# Antibody recognition of a mixed surface on the toxin RelE

A surface that mixes exposed hydrophobic groups with flexible charges poses a double problem: a binder must cover the first while replacing the water it strips from the second. The bacterial addiction module toxin RelE presents such a site, formed by a helix and the neighbouring N-terminal segment. The binder here is an antibody Fv. All structures and binding effects below are computed, not measured.

Target sequence: MVEKRLLWSGTSKADLKAFPADARRVAGYQLWLVQLGRNPDDWKPLPTVGIGVKEIRIHTGREHRVIYIASFGEGIYVLHAFEKKTRKTSKPDLELAGSRLREVIRRHRAREAERR

Starting design: VH: QVQLLESGGKLVKPGGSLRLSCAASGFTFSVYFLIWIRQAPGKGLEWISYISSSSDYIIYADSLMGRFTISRDNAKNSLYLQMNSLRTEDTAVYYCARALYTLRNGANIYVGIQHWGQGTLVTVSS VL: DIVMTQSPLSLPVTPGEPASISCRSSQSLLAKDGNTYLEWYLQKPGQSPQLLIYLVSNRASGVPDRFSGSGSGTDFTLKISRVEAEDAGVYYCMQTSGPLWTFGGGTKVEIK

Here is the predicted structure of the unmutated complex.
Amino acid sequence: MVEKRLLWSGTSKADLKAFPADARRVAGYQLWLVQLGRNPDDWKPLPTVGIGVKEIRIHTGREHRVIYIASFGEGIYVLHAFEKKTRKTSKPDLELAGSRLREVIRRHRAREAERR
Amino acid sequence: QVQLLESGGKLVKPGGSLRLSCAASGFTFSVYFLIWIRQAPGKGLEWISYISSSSDYIIYADSLMGRFTISRDNAKNSLYLQMNSLRTEDTAVYYCARALYTLRNGANIYVGIQHWGQGTLVTVSS
Amino acid sequence: DIVMTQSPLSLPVTPGEPASISCRSSQSLLAKDGNTYLEWYLQKPGQSPQLLIYLVSNRASGVPDRFSGSGSGTDFTLKISRVEAEDAGVYYCMQTSGPLWTFGGGTKVEIK
């Protein structure tokens, strides 16, 4: 019925805002599609980071990525936003997204325990 | 019942500024994206802008050339359109609108603009 | 911007007879999710527009079944099987398949 919330992990909002203007505009549109309950236009799963984790692929003459998960009821977590410098997403970027996901899970479990 | 009520339309000289307001009731304002659409007298509909529920995503029609600013105040259930450097071609009825989604196969799918205000007339003339 | 072209511009119709309105887009309206985001609106004299059809062929709540939509890609049609007096007004198609939304120029349906 309604637009889902964006929830930002760590520095992910600032990192996305630091994208070049054209990449930032595309990233904003793709995240808005996710808020509406749609898939991004160009994405892939990242099961090595976690079940339900997806990577938005942004092509504007440079390559940018936005890693997110939409499996939680409170909203969509944007885990990491970065420029891709190589053919593969780097280990540090995957590890950062993984670390942020573990914190999201930890906070979610704490909220569930508090409700009880 | 959903209600959208525009206000602030009036006669303004070219180059002037004007702020339109839209008061909303009958729904949870803070979780919907909102839309401005205009219609020049005797002419067709023209989409102007929309704004996401948290204001994180804002898009304008290219024809506005940066002269208009959409904003919202979720605490006041109000949508705004700040119009600057007004021109005679901006003369129009301005509509506030809300889109609707339907749930299909576990996803919310956009179903168009189901709720429109009555409109407010802006006249730009010397 | 995606240009939406409607025809005819004006359509006089005798009550009880069918009407057909065409809308063409300058590029495909098929989104990556498999949906085609094409809508039809009616603006009756002196009123705000009202949604008739969404996703090419789905009637909005309260819209009579004499209204039907069809088409794909770039070519779309709104049909009224038997026109009634209250169907008079201006019909608009609209696309919302990308970030910039556009309306067609309108088709005025007049009851003779």
């Amino acid at each position: 019925m309604v637009e889902k919330r964006l929830l930002w992990s760590g520095t992910s909002k600032a990192d996305l805002k630091a994208f070049p203007a054209d990449a930032r505009r595309v990233a904003g549109y793709q995240l808005w599609l996710v808020q509406l309950g749609r898939n991004p236009d160009d994405w892939k799963p990242l099961p090595t980071v976690g079940i339900g984790v997806k990577e938005i692929r942004i092509h504007t003459g440079r390559e940018h990525r936005v890693i997110y998960i939409a499996s939680f009821g409170e909203g969509i977590y944007v885990l990491h936003a970065f420029e891709k410098k190589t053919r593969k997403t780097s280990k540090p970027d995957l590890e950062l997204a993984g670390s942020r996901l573990r914190e999201v899970i930890r906070r979610h479990r704490a909220r569930e325990a508090e409700r009880r | 019942q959903v209600q959208l009520l525009e206000s602030g339309g009036k006669l303004v000289k070219p180059g002037g500024s004007l702020r339109l307001s839209c008061a909303a009731s009958g729904f949870t304002f803070s979780v919907y994206f909102l839309i401005w659409i205009r219609q020049a007298p005797g002419k067709g509909l023209e989409w102007i802008s929309y704004i996401s529920s948290s204001s994180d995503y804002i898009i304008y029609a290219d024809s506005l050339m940066g002269r208009f600013t959409i904003s919202r105040d979720n605490a006041k259930n109000s949508l705004y359109l700040q119009m600057n450097s007004l021109r005679t071609e901006d003369t129009a009825v301005y509509y506030c609108a809300r889109a609707l989604y339907t749930l299909r196969n576990g996803a919310n799918i956009y179903v168009g603009i189901q709720h429109w205000g009555q409109g407010t007339l802006v006249t730009v003339s010397s | 911007d995606i240009v939406m072209t409607q025809s005819p511009l004006s359509l006089p119709v005798t009550p009880g007879e069918p009407a057909s309105i065409s809308c063409r887009s300058s590029q495909s309206l098929l989104a990556k999710d498999g949906n085609t985001y094409l809508e039809w609106y009616l603006q009756k004299p002196g009123q705000s527009p009202q949604l008739l059809i969404y996703l090419v062929s789905n009637r909005a709540s309260g819209v009579p079944d004499r209204f039907s939509g069809s088409g794909s890609g770039t070519d779309f049609t709104l049909k009224i099987s038997r026109v009634e007096a209250e169907d008079a007004g201006v019909y608009y198609c609209m696309q919302t398949s990308g970030p910039l939304w556009t309306f067609g120029g309108g088709t005025k349906v007049e009851i003779k």

H: and L: mark the antibody's heavy and light chains, numbered sequentially, and unprefixed residues belong to RelE. Each step modifies the baseline, the best design so far.

## The heavy-chain loops

Computationally, the binder carrying H:A107L binds far less favorably than the starting design. H:Ala107, in CDR-H3, only grazes Gly37, and with leucine the complex cannot be placed reliably. The larger side chain may lack room.

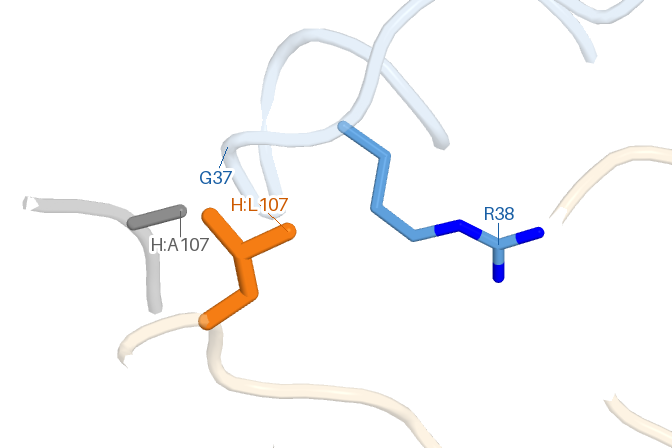
The H:A107L swap near Gly37 and Arg38, with the old side chain gray, the new one orange and target residues blue. These views use one predicted model apiece and draw its polar contacts as dashes; only those that persist from model to model count as bonds in the text.

For H:S53H, predicted affinity declines from the baseline. H:Ser53, in CDR-H2, hydrogen-bonds to Glu3 through both backbone and side chain, whereas histidine yields no dependable binding geometry. An imidazole ring is probably too bulky for this close polar fit.

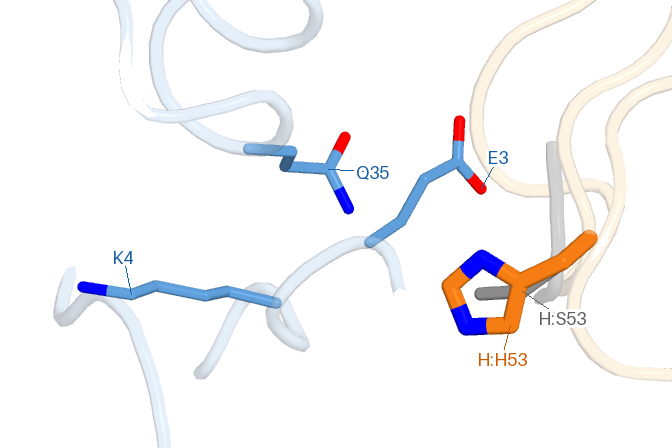
H:S53H beside Glu3, Lys4 and Gln35.

The expected effect of H:L34D on affinity is strongly beneficial, and it enters the baseline. Neither residue at this CDR-H1 position touches RelE steadily, but the binder shifts. H:Val31 and H:Ser52 come against Trp32, and the H:Ser54 backbone hydrogen-bonds to Glu3. H:Val31 loses its backbone bond to Glu3, H:Tyr32 leaves Val2, and H:Phe33 leaves Leu36. The benefit appears indirect, perhaps arising from a reshaped loop.

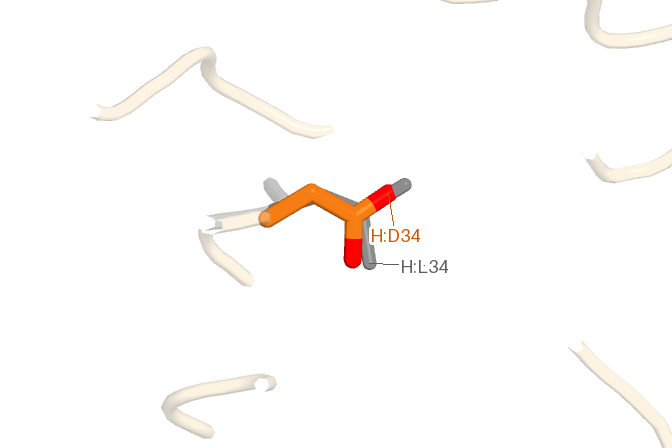
H:L34D, with the old binder laid onto the new pose and no target residue close enough to draw.

With H:Y101L, the antibody is likely a poorer binder than the baseline. H:Tyr101, in CDR-H3, lies against Trp32 and Leu36 and hydrogen-bonds to Trp32, while leucine keeps only Leu36. H:Val31 also loses Trp32, and H:Asp56 approaches the like-charged Glu3. Tyrosine's reach and polar tip both seem useful here.

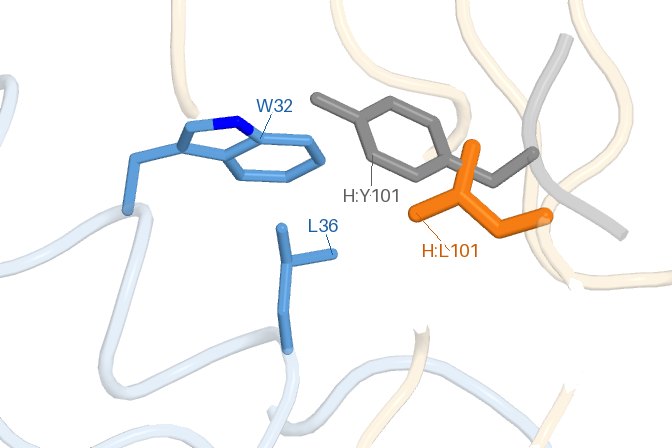
H:Y101L with Trp32 and Leu36.

## The helix and its charged flanks

In the model, the binder carrying L:D33S and L:G98S compares very unfavorably with the baseline. In CDR-L1, the salt bridge from L:Asp33 to Arg38 becomes a hydrogen bond from neutral serine. In CDR-L3, position 98 loses its faint touch on Tyr29, and the L:Ser97 backbone bond to Tyr29 disappears. Either swap could be responsible.

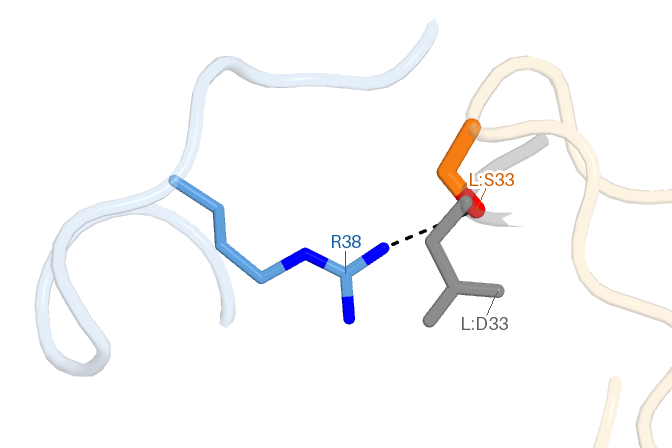
L:D33S facing Arg38.

Predicted affinity falls steeply with H:Y57M and L:S97D together. The ring of H:Tyr57, in CDR-H2, spans Gly28, Tyr29 and Trp32, but methionine reaches only Trp32. L:Asp97 lacks the backbone hydrogen bond that serine makes to Tyr29. Both positions thus release Tyr29, although their shares of the loss cannot be separated.

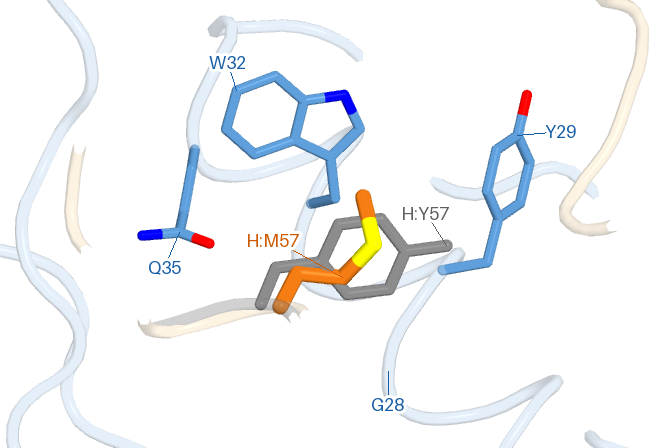
H:Y57M with Gly28, Tyr29, Trp32 and Gln35.

The computed effect of L:K32R is detrimental. Lysine and arginine at this CDR-L1 position both rest against Asp41 and hydrogen-bond to its backbone, so the contacts leave the decline unexplained.

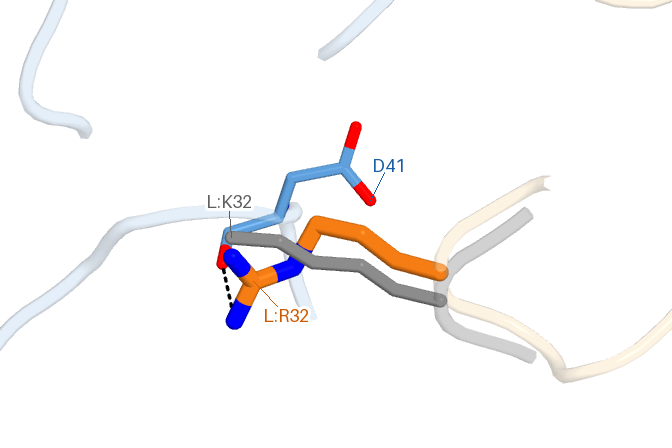
L:K32R next to Asp41.

L:L100F likely makes a much poorer binder than the baseline. Both side chains in CDR-L3 meet Arg25, but with phenylalanine the adjacent L:Pro99 loses its own contact with that arginine. The rigid ring may push the loop out of place.

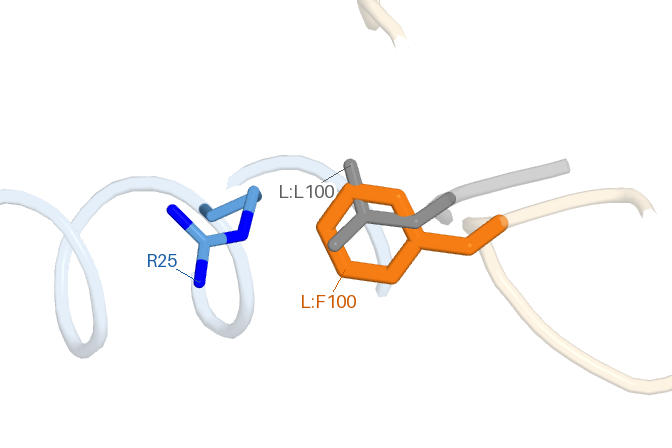
L:L100F against Arg25.

## Trp32 and the N-terminal segment

By calculation, the binder carrying H:F33Y binds far less well than the baseline. Tyrosine preserves this CDR-H1 residue's packing on Trp32 and adds a hydrogen bond to it. However, H:Tyr101 loses its own bond to Trp32, and H:Val31 no longer touches that residue. The new hydroxyl seems to displace a better arrangement.

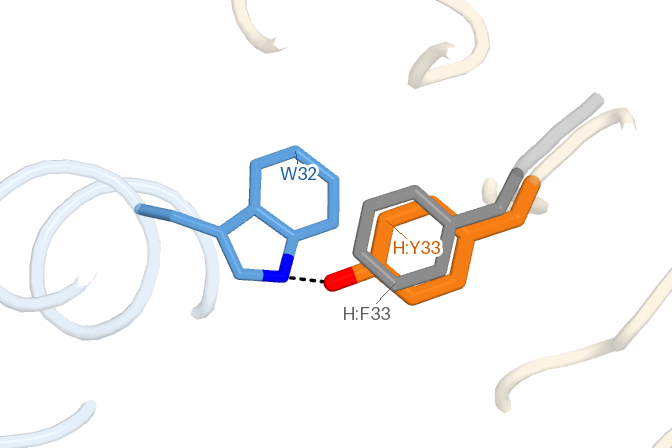
H:F33Y at Trp32.

For H:D56Y, the prediction is a sharp decline in affinity. H:Asp56, in CDR-H2, sits against Leu6 and hydrogen-bonds to its backbone and to Gln35. With tyrosine, no reliable complex emerges, suggesting that a large ring cannot stand in for the compact carboxylate.

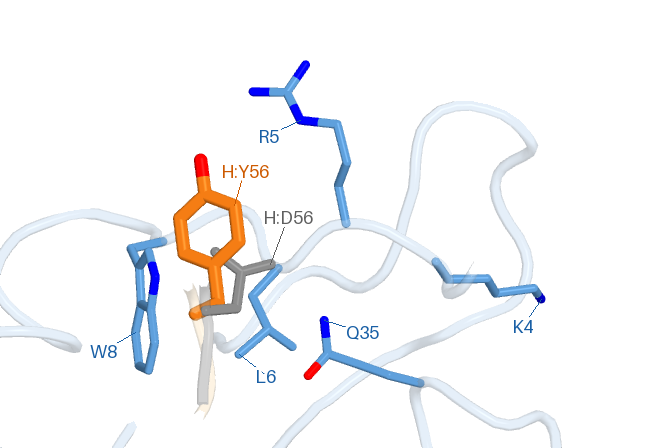
H:D56Y laid onto the earlier design's pose, with Lys4, Arg5, Leu6, Trp8 and Gln35.

The expected effect of H:D56V is strongly detrimental. Valine makes nonpolar contact with Leu6, Trp8 and Gly28 but cannot supply aspartate's hydrogen bonds. The binder shifts, and H:Ser54 trades its bonds to Glu3 for contacts with Leu6 and Gln35. Since both small and large replacements fare badly, aspartate's hydrogen bonding probably matters beyond its size.

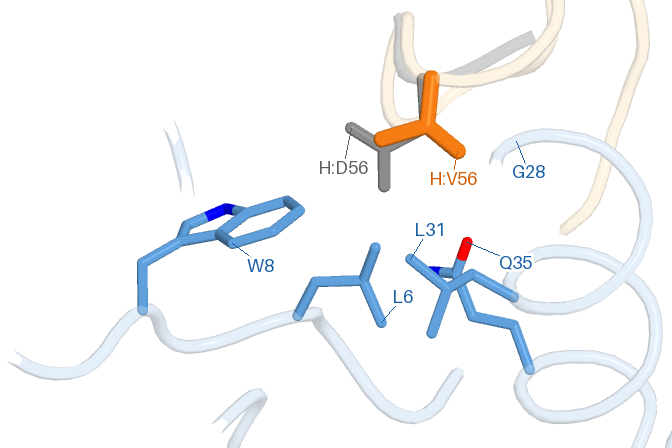
H:D56V, with the old binder laid onto the new pose, near Leu6, Trp8, Gly28, Leu31 and Gln35.

With H:V31I and H:N108K, the antibody is likely a better binder, and both swaps join the baseline. In CDR-H1, isoleucine keeps valine's contacts with Val2, Glu3 and Trp32, reaches Met1 and Leu36 as well, and forms a backbone hydrogen bond with Met1. In CDR-H3, asparagine simply lies against Leu36. Lysine also covers Met1, hydrogen-bonds to the Leu36 backbone and uses its own backbone to bond with Arg38. Nearby, H:Asp56 gains a salt bridge to Arg5. Longer side chains plausibly cover this hydrophobic patch more fully, but neither swap can be credited alone.

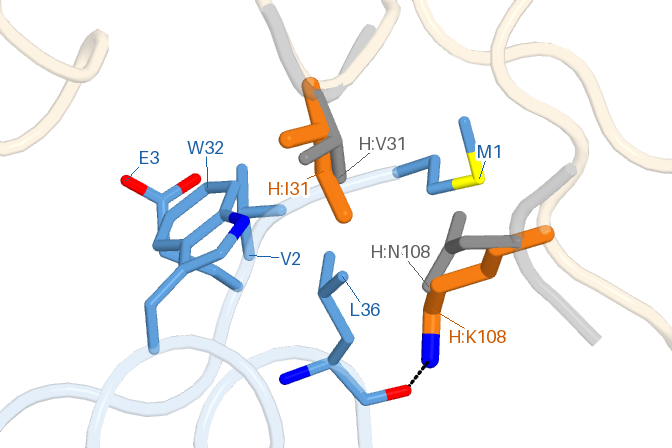
H:V31I and H:N108K with Met1, Val2, Glu3, Trp32 and Leu36.

## Around Arg25, Trp32 and Glu3

Computationally, the binder carrying L:L100A falls far below the baseline. L:Leu100 packs against Arg25, and trimming it to alanine leaves the binding geometry uncertain. Together with the phenylalanine result, this suggests a space suited to a medium-sized aliphatic group.

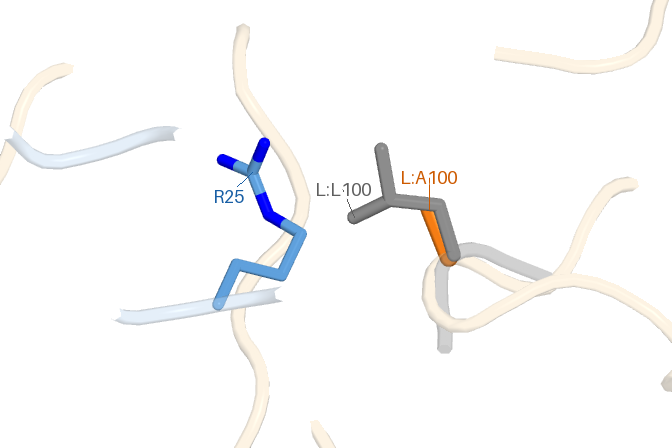
L:L100A laid onto the earlier design's pose, beside Arg25.

Predicted affinity with H:F33I shows no real departure from the baseline, and the swap is not kept. Isoleucine, like phenylalanine, contacts Trp32. H:Ile59 gains packing on Arg25 and L:Asp33 on Arg38, while backbone bonds from H:Phe29 to Met1 and from H:Lys108 to Arg38 are lost. These changes may roughly cancel.

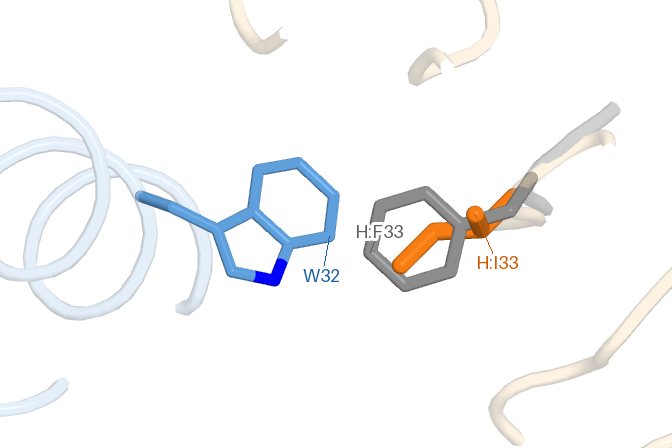
H:F33I at Trp32.

The expected effect of H:F33L is beneficial, and it is carried forward. Leucine maintains the Trp32 contact and brings the same gains at Arg25 and Arg38 as isoleucine. H:Ile31 loses its backbone bond to Met1, and H:Ser53 and H:Ser54 give up some contact with Glu3. Trp32 evidently needs no aromatic partner here. Leucine's branching may fit better than isoleucine's, though the contacts do not settle this.

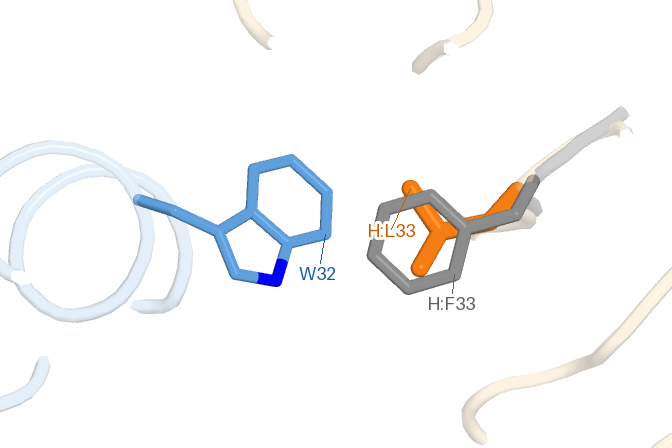
H:F33L at Trp32.

H:S54E with L:G98H likely gives a much poorer binder than the baseline. H:Ser54 hydrogen-bonds to Glu3 and lies against Arg5, while L:Gly98 just brushes Tyr29. The double variant has no trustworthy placement. Glutamate could repel Glu3 and histidine could crowd Tyr29, but neither cause is isolated.

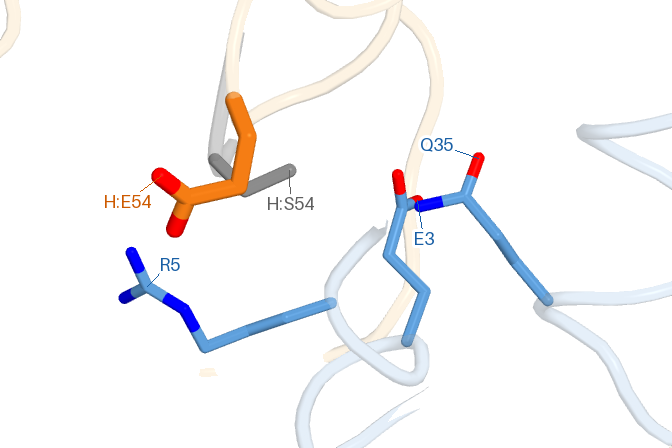
H:S54E among Glu3, Arg5 and Gln35.

## What the RelE surface asks of a binder

The best design carries H:V31I, H:F33L, H:L34D and H:N108K. It is predicted to bind far better than the starting design, through a confidently modelled interface.

Final design: VH: QVQLLESGGKLVKPGGSLRLSCAASGFTFSIYLDIWIRQAPGKGLEWISYISSSSDYIIYADSLMGRFTISRDNAKNSLYLQMNSLRTEDTAVYYCARALYTLRNGAKIYVGIQHWGQGTLVTVSS VL: DIVMTQSPLSLPVTPGEPASISCRSSQSLLAKDGNTYLEWYLQKPGQSPQLLIYLVSNRASGVPDRFSGSGSGTDFTLKISRVEAEDAGVYYCMQTSGPLWTFGGGTKVEIK

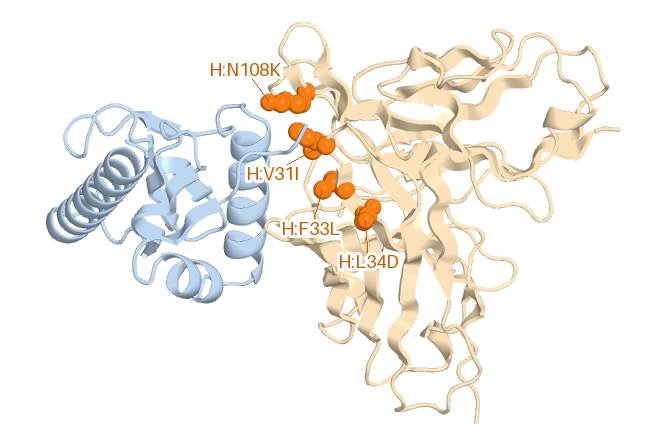
The whole final complex, with RelE pale blue, the binder pale orange and side chains that differ from the start as orange spheres.

The predictions favor close hydrophobic coverage of Trp32 by H:Ile31, H:Leu33, H:Tyr57 and H:Tyr101, the last also supplying a hydrogen bond. H:Ile31 and H:Lys108, introduced together, extend that coverage to Met1. Behind these contacts, aspartate at H:34 is strongly favored over leucine without steadily touching the target.

Around this centre, the models favor compact polar groups and matched charges. Serines at H:53 and H:54 suit the Glu3 region, while H:Asp56 engages Arg5, the Leu6 backbone and Gln35. L:Asp33 pairs with Arg38, and lysine at L:32 suits the Asp41 edge. Arg25 takes a salt bridge from H:Asp62 and packing from H:Ile59, L:Pro99 and L:Leu100, while L:Ser97 and L:Pro99 help hold Tyr29.

The predictions disfavor bulky replacements at H:53 and H:107, tyrosine at H:33, loss of the H:56 carboxylate or the H:101 ring, and either phenylalanine or alanine at L:100. On this surface, an added contact appears worthwhile only when the surrounding network can accommodate it.